The chemical problem at this site is to cover a largely nonpolar helical surface while satisfying the charged and polar groups around it. The target is a STAS domain-containing protein from Streptomyces, and the binder is a 67-residue helical miniprotein. Every structure and outcome here is a model's prediction of the interface, not a laboratory measurement.

Target: MTLFSEATRLESPPVSGQEARVSISVHNAPGGPVVSVAGELDLSTAAHLRVVLLKATEACPAGCGITLDLSGVTFCDCTGLQVLLRARQWALHDHHPLAVTTSSPRVDRLLEITRTAPLFTPAG

Starting binder: PEELLRAFERRVRRADDEDEIEDALEDFVDAVYRRARGYESEEEIEEIILRALDMSPDAIREIAARN

Here is the predicted structure of the unmutated complex.
Amino acid sequence: MTLFSEATRLESPPVSGQEARVSISVHNAPGGPVVSVAGELDLSTAAHLRVVLLKATEACPAGCGITLDLSGVTFCDCTGLQVLLRARQWALHDHHPLAVTTSSPRVDRLLEITRTAPLFTPAG
Amino acid sequence: PEELLRAFERRVRRADDEDEIEDALEDFVDAVYRRARGYESEEEIEEIILRALDMSPDAIREIAARN
Repeated sequence: MTLFSEATRLESPPVSGQEARVSISVHNAPGGPVVSVAGELDLSTAAHLRVVLLKATEACPAGCGITLDLSGVTFCDCTGLQVLLRARQWALHDHHPLAVTTSSPRVDRLLEITRTAPLFTPAG
Repeated sequence: PEELLRAFERRVRRADDEDEIEDALEDFVDAVYRRARGYESEEEIEEIILRALDMSPDAIREIAARN
């Protein structure tokens, strides 16, 4: 079972004043689509991120690389990391490498402690 | 790694906040690398991490509900 599949369960529990709020957008750049995530990156983000990634792939040549800009992420926990890893797997299955060119201290910490940062590094 | 995953699961169940889950995850990853001695492939690393992360969502939701 994956985090993207968990998007079909009931909505998050009633708001306790900090339910995840996130803004995800895509814009086209010379190197390919750039997907920007701002706000809280956690389990609730998975479905939204998948939708935006799908839109990004529709607007670019087959096999194009997708860049994640995570500099606007203000909160990220272990479920947010899981969302990123599953998004990477999904994008690669569809033949779109996923890279992070800008991140935040919270995301960087999680990538460092899990040693998964190389998975998101652009091929050099 | 099954023994390490079970130890990780026990720590996650006892965690009082997300920082404790992150600490458990860091210790788990360090223990995996210490035992593997650096021959893990990219796919193996991702698989091991995802297995550990799959144990976290219920605990994180429970912590959020308390706060």

The binder meets the target with helix 2 (contacts from positions 18 to 33) and helix 3 (42 onward). Residues numbered 75 and above are the target's, as is L43; all others named are the binder's. Each step is compared with the parent, the best design so far.

## Step 1: positions 18 and 45

The changes are E to N at position 18, which lies against the target's like-charged D77, and I to H at position 45, which grazes R115. The pair is predicted to strengthen binding and is carried forward. N18 only brushes D77 and C78, while H45 rests against R115 and hydrogen-bonds to the backbone of T114 and R115. Less repulsion and better polar pairing could both contribute.

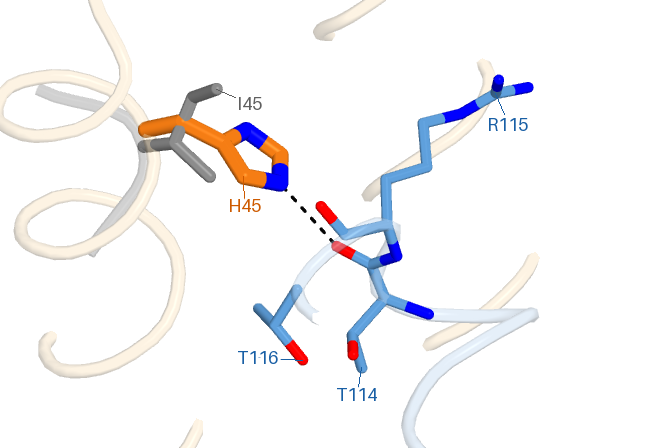
I to H at position 45 near T114, R115 and T116, with the old side chain gray, the new one orange and target residues blue. The close-ups each come from a single predicted structure, whose polar contacts are dashed; the text counts only contacts that most of the models share.

## Step 2: positions 50 and 53

Next come L to W at position 50, which touches L85 and R86, and L to Y at position 53, which touches C78, L81 and Q82. This is predicted to be very damaging, so the parent stays. No reliable binding arrangement emerges, perhaps because the rings crowd the target's helix.

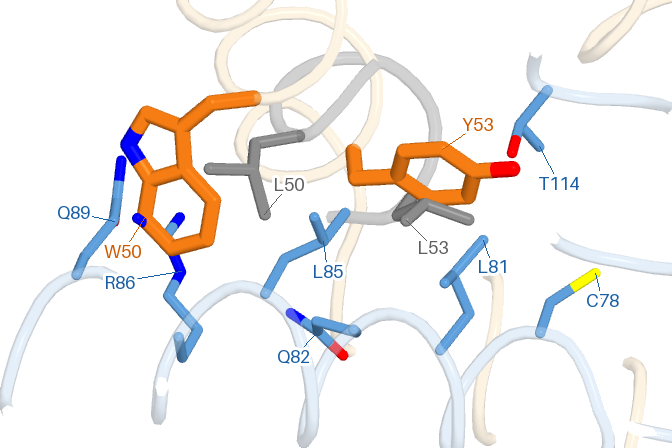
L to W at position 50 and L to Y at position 53, overlaid on the parent's pose near C78, L81, Q82, L85 and R86.

## Step 3: positions 21 and 29

I to V at position 21 alters a faint contact with C78, and V to I at position 29 enlarges a residue touching T114 and R115. Predicted binding weakens sharply, and both are dropped. V21 now sits against C78 and I29 keeps the same partners, while I49 loses T116. These contacts do little to explain the drop.

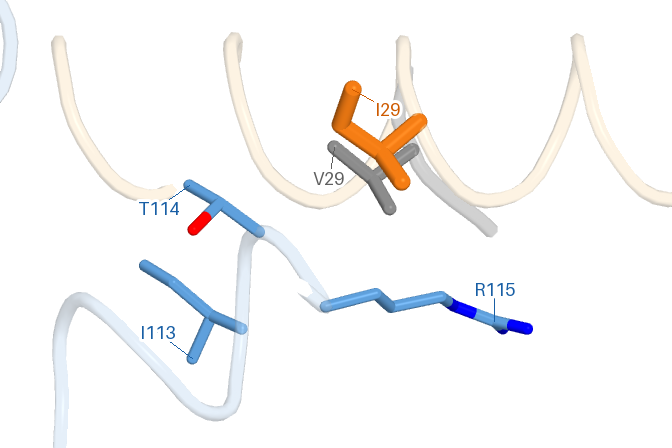
V to I at position 29 beside I113, T114 and R115.

## Step 4: positions 22 and 29

This step makes E to D at position 22, which leans on L110, and V to L at position 29, against T114 and R115. The pair is predicted to be very harmful and is discarded. The model cannot place the binder with confidence. Shorter reach at 22 or extra bulk at 29 could be responsible.

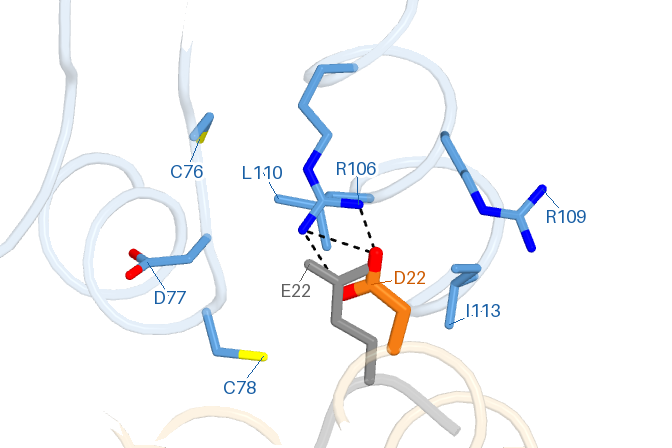
E to D at position 22 near D77, R106, R109 and L110.

## Step 5: positions 53 and 54

L to F at position 53, against C78, L81 and Q82, accompanies D to Y at position 54, which hydrogen-bonds to Q82 and forms a salt bridge with R86. Binding is predicted to weaken greatly, and the parent stands. The binder's placement is uncertain. Tyrosine cannot supply the aspartate's charge, and either ring may be too large.

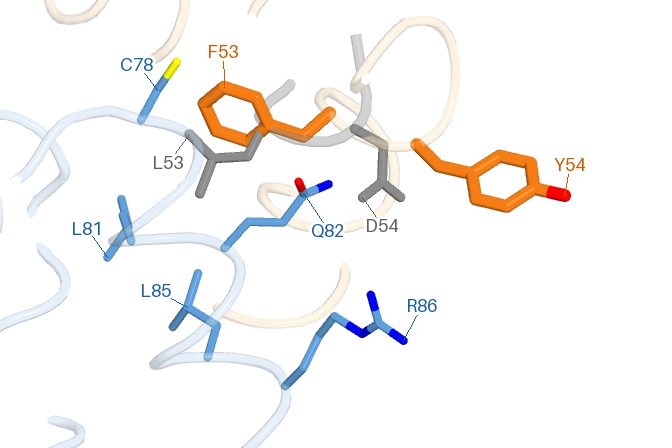
L to F at position 53 and D to Y at position 54 near C78, L81, Q82 and R86.

## Step 6: positions 49 and 56

Here we have I to V at position 49, touching T114 and T116, and S to A at position 56, just reaching C78. The combination is predicted to be advantageous and becomes the parent. V49 keeps both threonines, A56 settles against C78, and I60 gains the target's L43. Smaller, nonpolar side chains may let helix 3 seat better, though the credit cannot be divided.

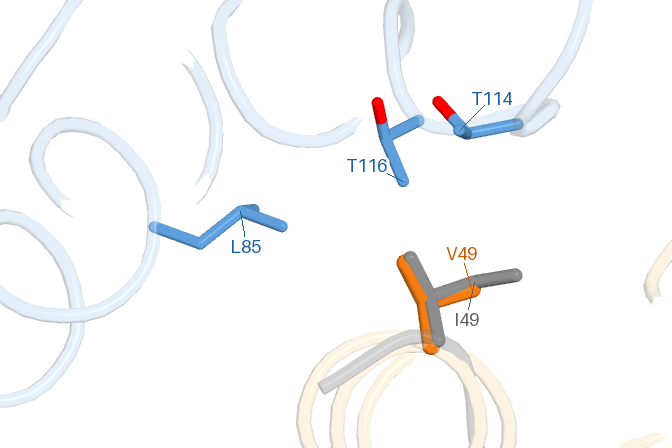
I to V at position 49 beside L85, T114 and T116.

## Step 7: positions 57 and 62

P to V at position 57, which rests on T79, comes with E to R at position 62, which has no lasting target contact. The prediction is for much weaker binding, so neither is kept. V57 touches C78, T79 and Q82, and R62 stays unengaged. The binder shifts, losing E22's contact with L110, E42's with L119 and H45's hydrogen bond to T114, which may outweigh the gains.

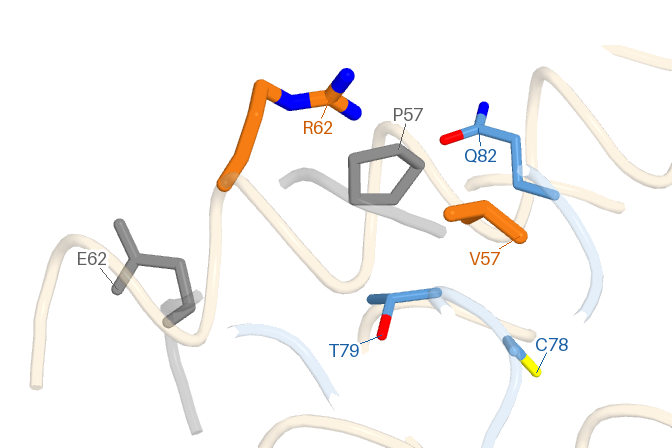
P to V at position 57 and E to R at position 62, with the old binder overlaid on the new pose and C78, T79 and Q82 drawn.

## Step 8: positions 33 and 57

Y to M at position 33, which lies against R115, joins P to V at position 57, on T79. Together they are predicted to be strongly damaging and are set aside. V57 reaches C78 and T79, but M33 finds no steady partner, V29 loses R115 and H45 loses its bond to T114. The grip around R115 appears to loosen.

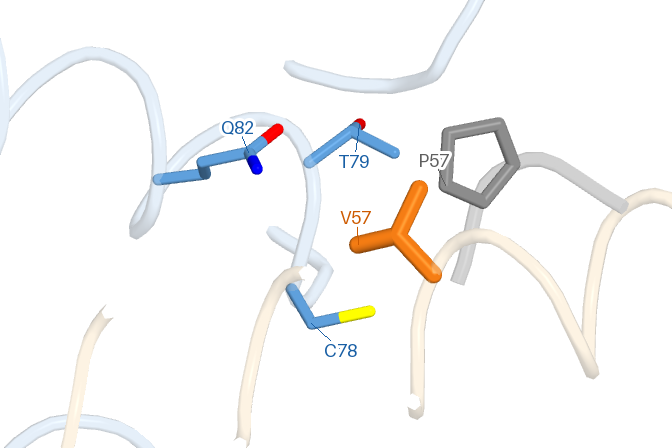
P to V at position 57 near C78, T79 and Q82, with the old binder overlaid on the new pose.

## Step 9: position 57

The only change is P to N at position 57, where proline touches T79. It is predicted to be helpful and joins the parent. N57 lies against C78 and T79 and hydrogen-bonds to their backbone and to Q82. I60 gains C78, while L50 loses Q89. The likely advantage is the amide, which makes hydrogen bonds that neither proline's nor valine's side chain can.

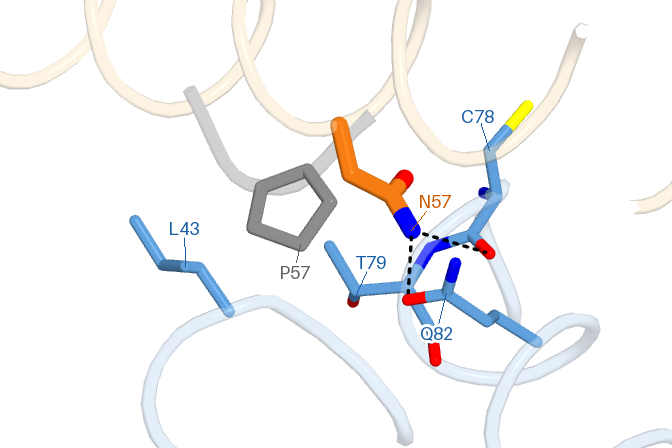
P to N at position 57 among the target's L43, C78, T79 and Q82.

## Step 10: positions 33 and 47

This step pairs Y to M at position 33, against R115, with E to Q at position 47, which has no steady partner. The pair is predicted to weaken binding greatly and is dropped. M33 still touches R115 and Q47 grazes Q89. However, L25 loses T114, V29 loses R115, and E22 moves from L110 toward the like-charged D77, suggesting that helix 2 is seated less well.

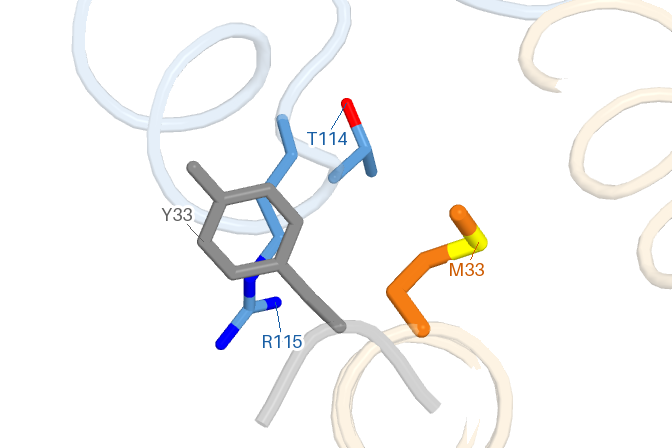
Y to M at position 33 near T114 and R115, with the old binder overlaid on the new pose.

## Step 11: positions 26 and 33

E to K at position 26, which forms a salt bridge with R109 and touches I113, comes with Y to M at position 33, against R115. The outcome is predicted to be very harmful, leaving the parent in place. K26 keeps only I113, M33 disengages, and I60 loses C78 and T79. E22 and D23 pair with R109 instead, evidently without making up the loss.

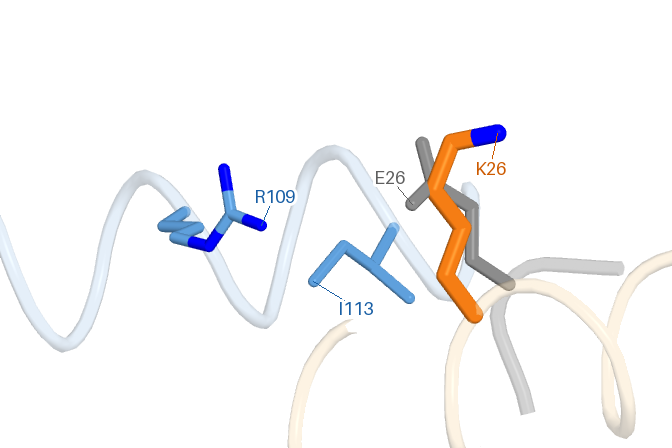
E to K at position 26 beside R109 and I113.

## Step 12: positions 23 and 33

D to R at position 23, which has no lasting contact, accompanies Y to M at position 33, on R115. Predicted binding is far weaker, and the parent remains. R23 stays unengaged and M33 touches R115. E42 gains a salt bridge with R88, but E22, L25 and V29 lose L110, T114 and R115 respectively, which may matter more.

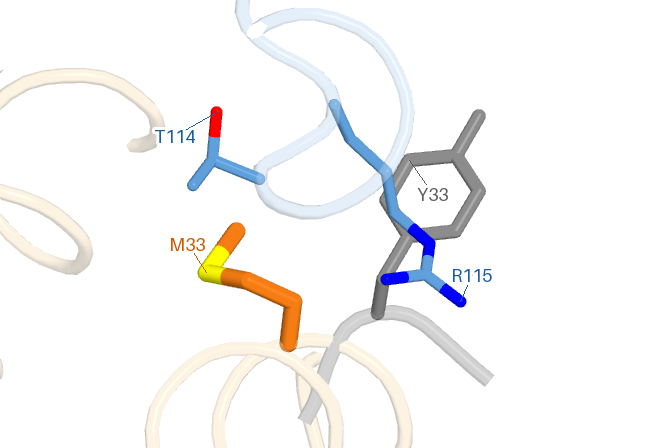
Y to M at position 33 beside T114 and R115, with the old binder overlaid on the new pose.

## Step 13: position 26

E to K at position 26 is now made alone, replacing the residue that pairs with R109 and touches I113. It is predicted to be severely damaging and is not kept. K26 retains I113, but the salt bridge goes, as do the helix 2 contacts lost in step 12. A positive charge in place of R109's acidic partner probably unsettles this helix.

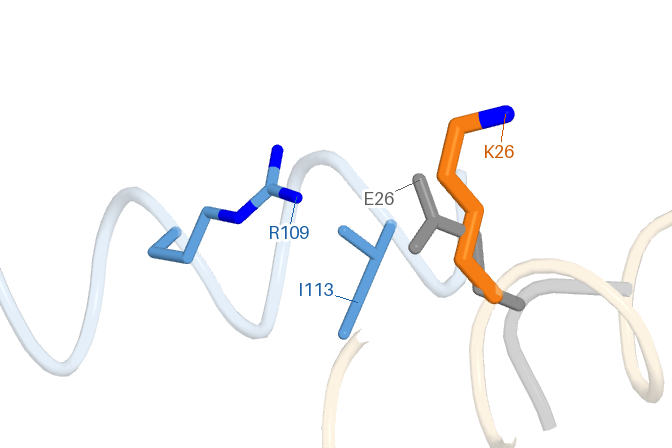
E to K at position 26 with R109 and I113.

## Step 14: positions 47 and 57

E to Q at position 47, still without a partner, joins N to V at position 57, which hydrogen-bonds to C78, T79 and Q82. Binding is predicted to weaken markedly, so both are discarded. Q47 makes no steady contact. V57 touches the same residues as asparagine without the hydrogen bonds, and H45 loses its bond to T114. The missing amide is the likelier cause.

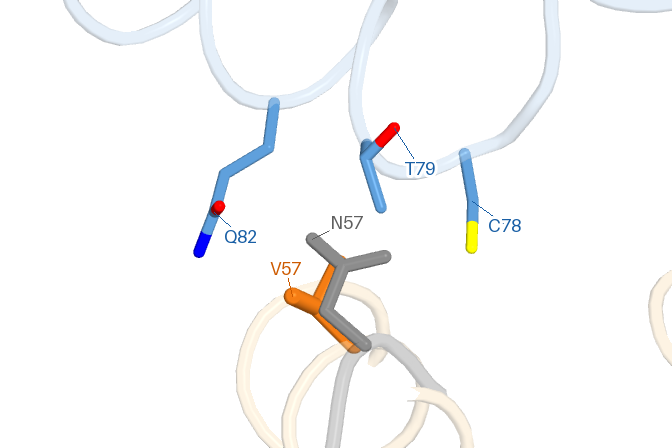
N to V at position 57 beside C78, T79 and Q82.

## Step 15: positions 25 and 50

The changes are L to Y at position 25, against T114, and L to I at position 50, against L85. They are predicted to be highly damaging, and the parent is retained. No dependable pose results. Tyrosine's bulk or isoleucine's branching near the backbone might spoil the fit.

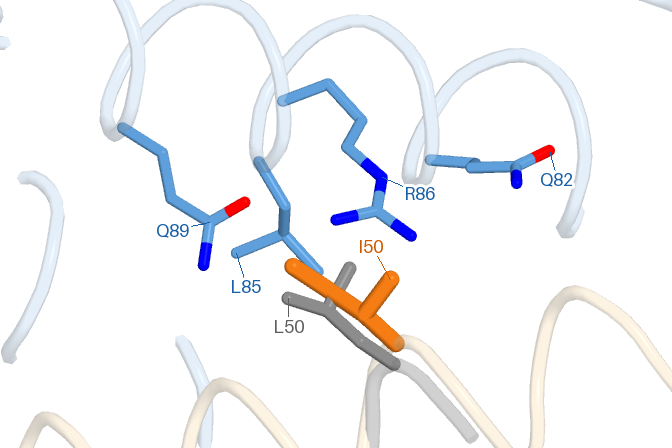
L to I at position 50 near Q82, L85, R86 and Q89.

## Step 16: positions 42 and 53

E to D at position 42, touching L119, comes with L to F at position 53, touching C78, L81 and Q82. This is predicted to weaken binding substantially and is dropped. D42 hardly reaches L119. F53 adds L85 and T114, but V49 loses T114 and I60 loses C78. The ring may gain its contacts by displacing its neighbors.

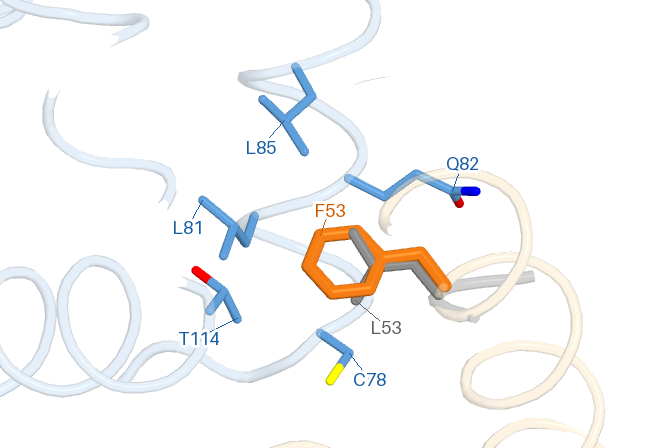
L to F at position 53 among C78, L81, Q82, L85 and T114.

## Step 17: position 33

Y to M at position 33 is made alone, replacing the ring that lies against R115. The change is predicted to be very harmful, and the parent stays. M33 touches T114 instead, while E22, L25 and V29 lose L110, T114 and R115 respectively. Tyrosine's flat face probably holds the arginine better than flexible methionine, so this change could account for much of the loss in steps 8, 10, 11 and 12.

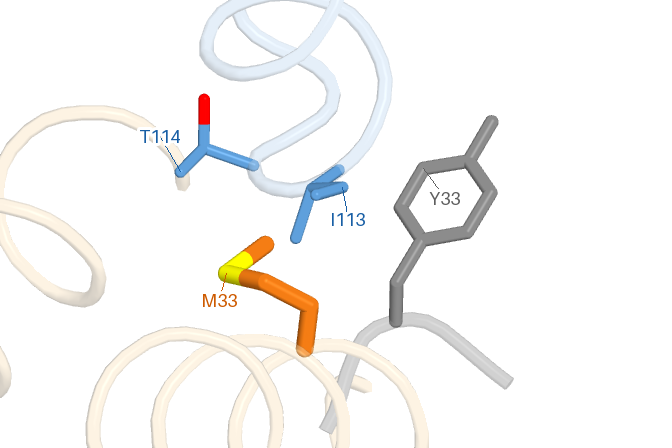
Y to M at position 33 near I113 and T114, with the old binder overlaid on the new pose.

## What the predictions favor

The best design is the parent from step 9, carrying N18, H45, V49, A56 and N57. Its modelled interface is confident, and it is predicted to bind far better than the start.

Final binder: PEELLRAFERRVRRADDNDEIEDALEDFVDAVYRRARGYESEEEHEEIVLRALDMANDAIREIAARN

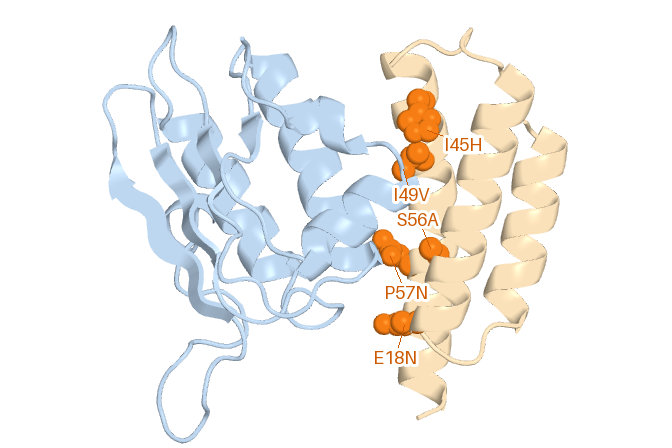
The final complex, with the target pale blue, the binder pale orange and side chains that differ from the start as orange spheres.

The predictions favor modest aliphatic side chains in the middle of the interface: L25, V29 and V49 around T114, L50 on L85, and L53 and A56 at C78. Around them, they favor polar groups that pair with the target: N57 with Q82 and the C78 and T79 backbone, H45 with the T114 backbone, and neutral N18, which ends up hydrogen-bonded to D77. The target's arginines meet acids, with E26 at R109, D30 at R115, E46 at R88 and D54 at R86, while Y33 lies against R115.

The clearest evidence, from single changes, favors an amide at 57, an acid at 26 and tyrosine at 33. Avoid lysine at 26 and methionine at 33. Valine at 57, larger residues at 29, and aromatic rings at 25, 50, 53 or 54 also look unfavorable, although these appear only in paired changes.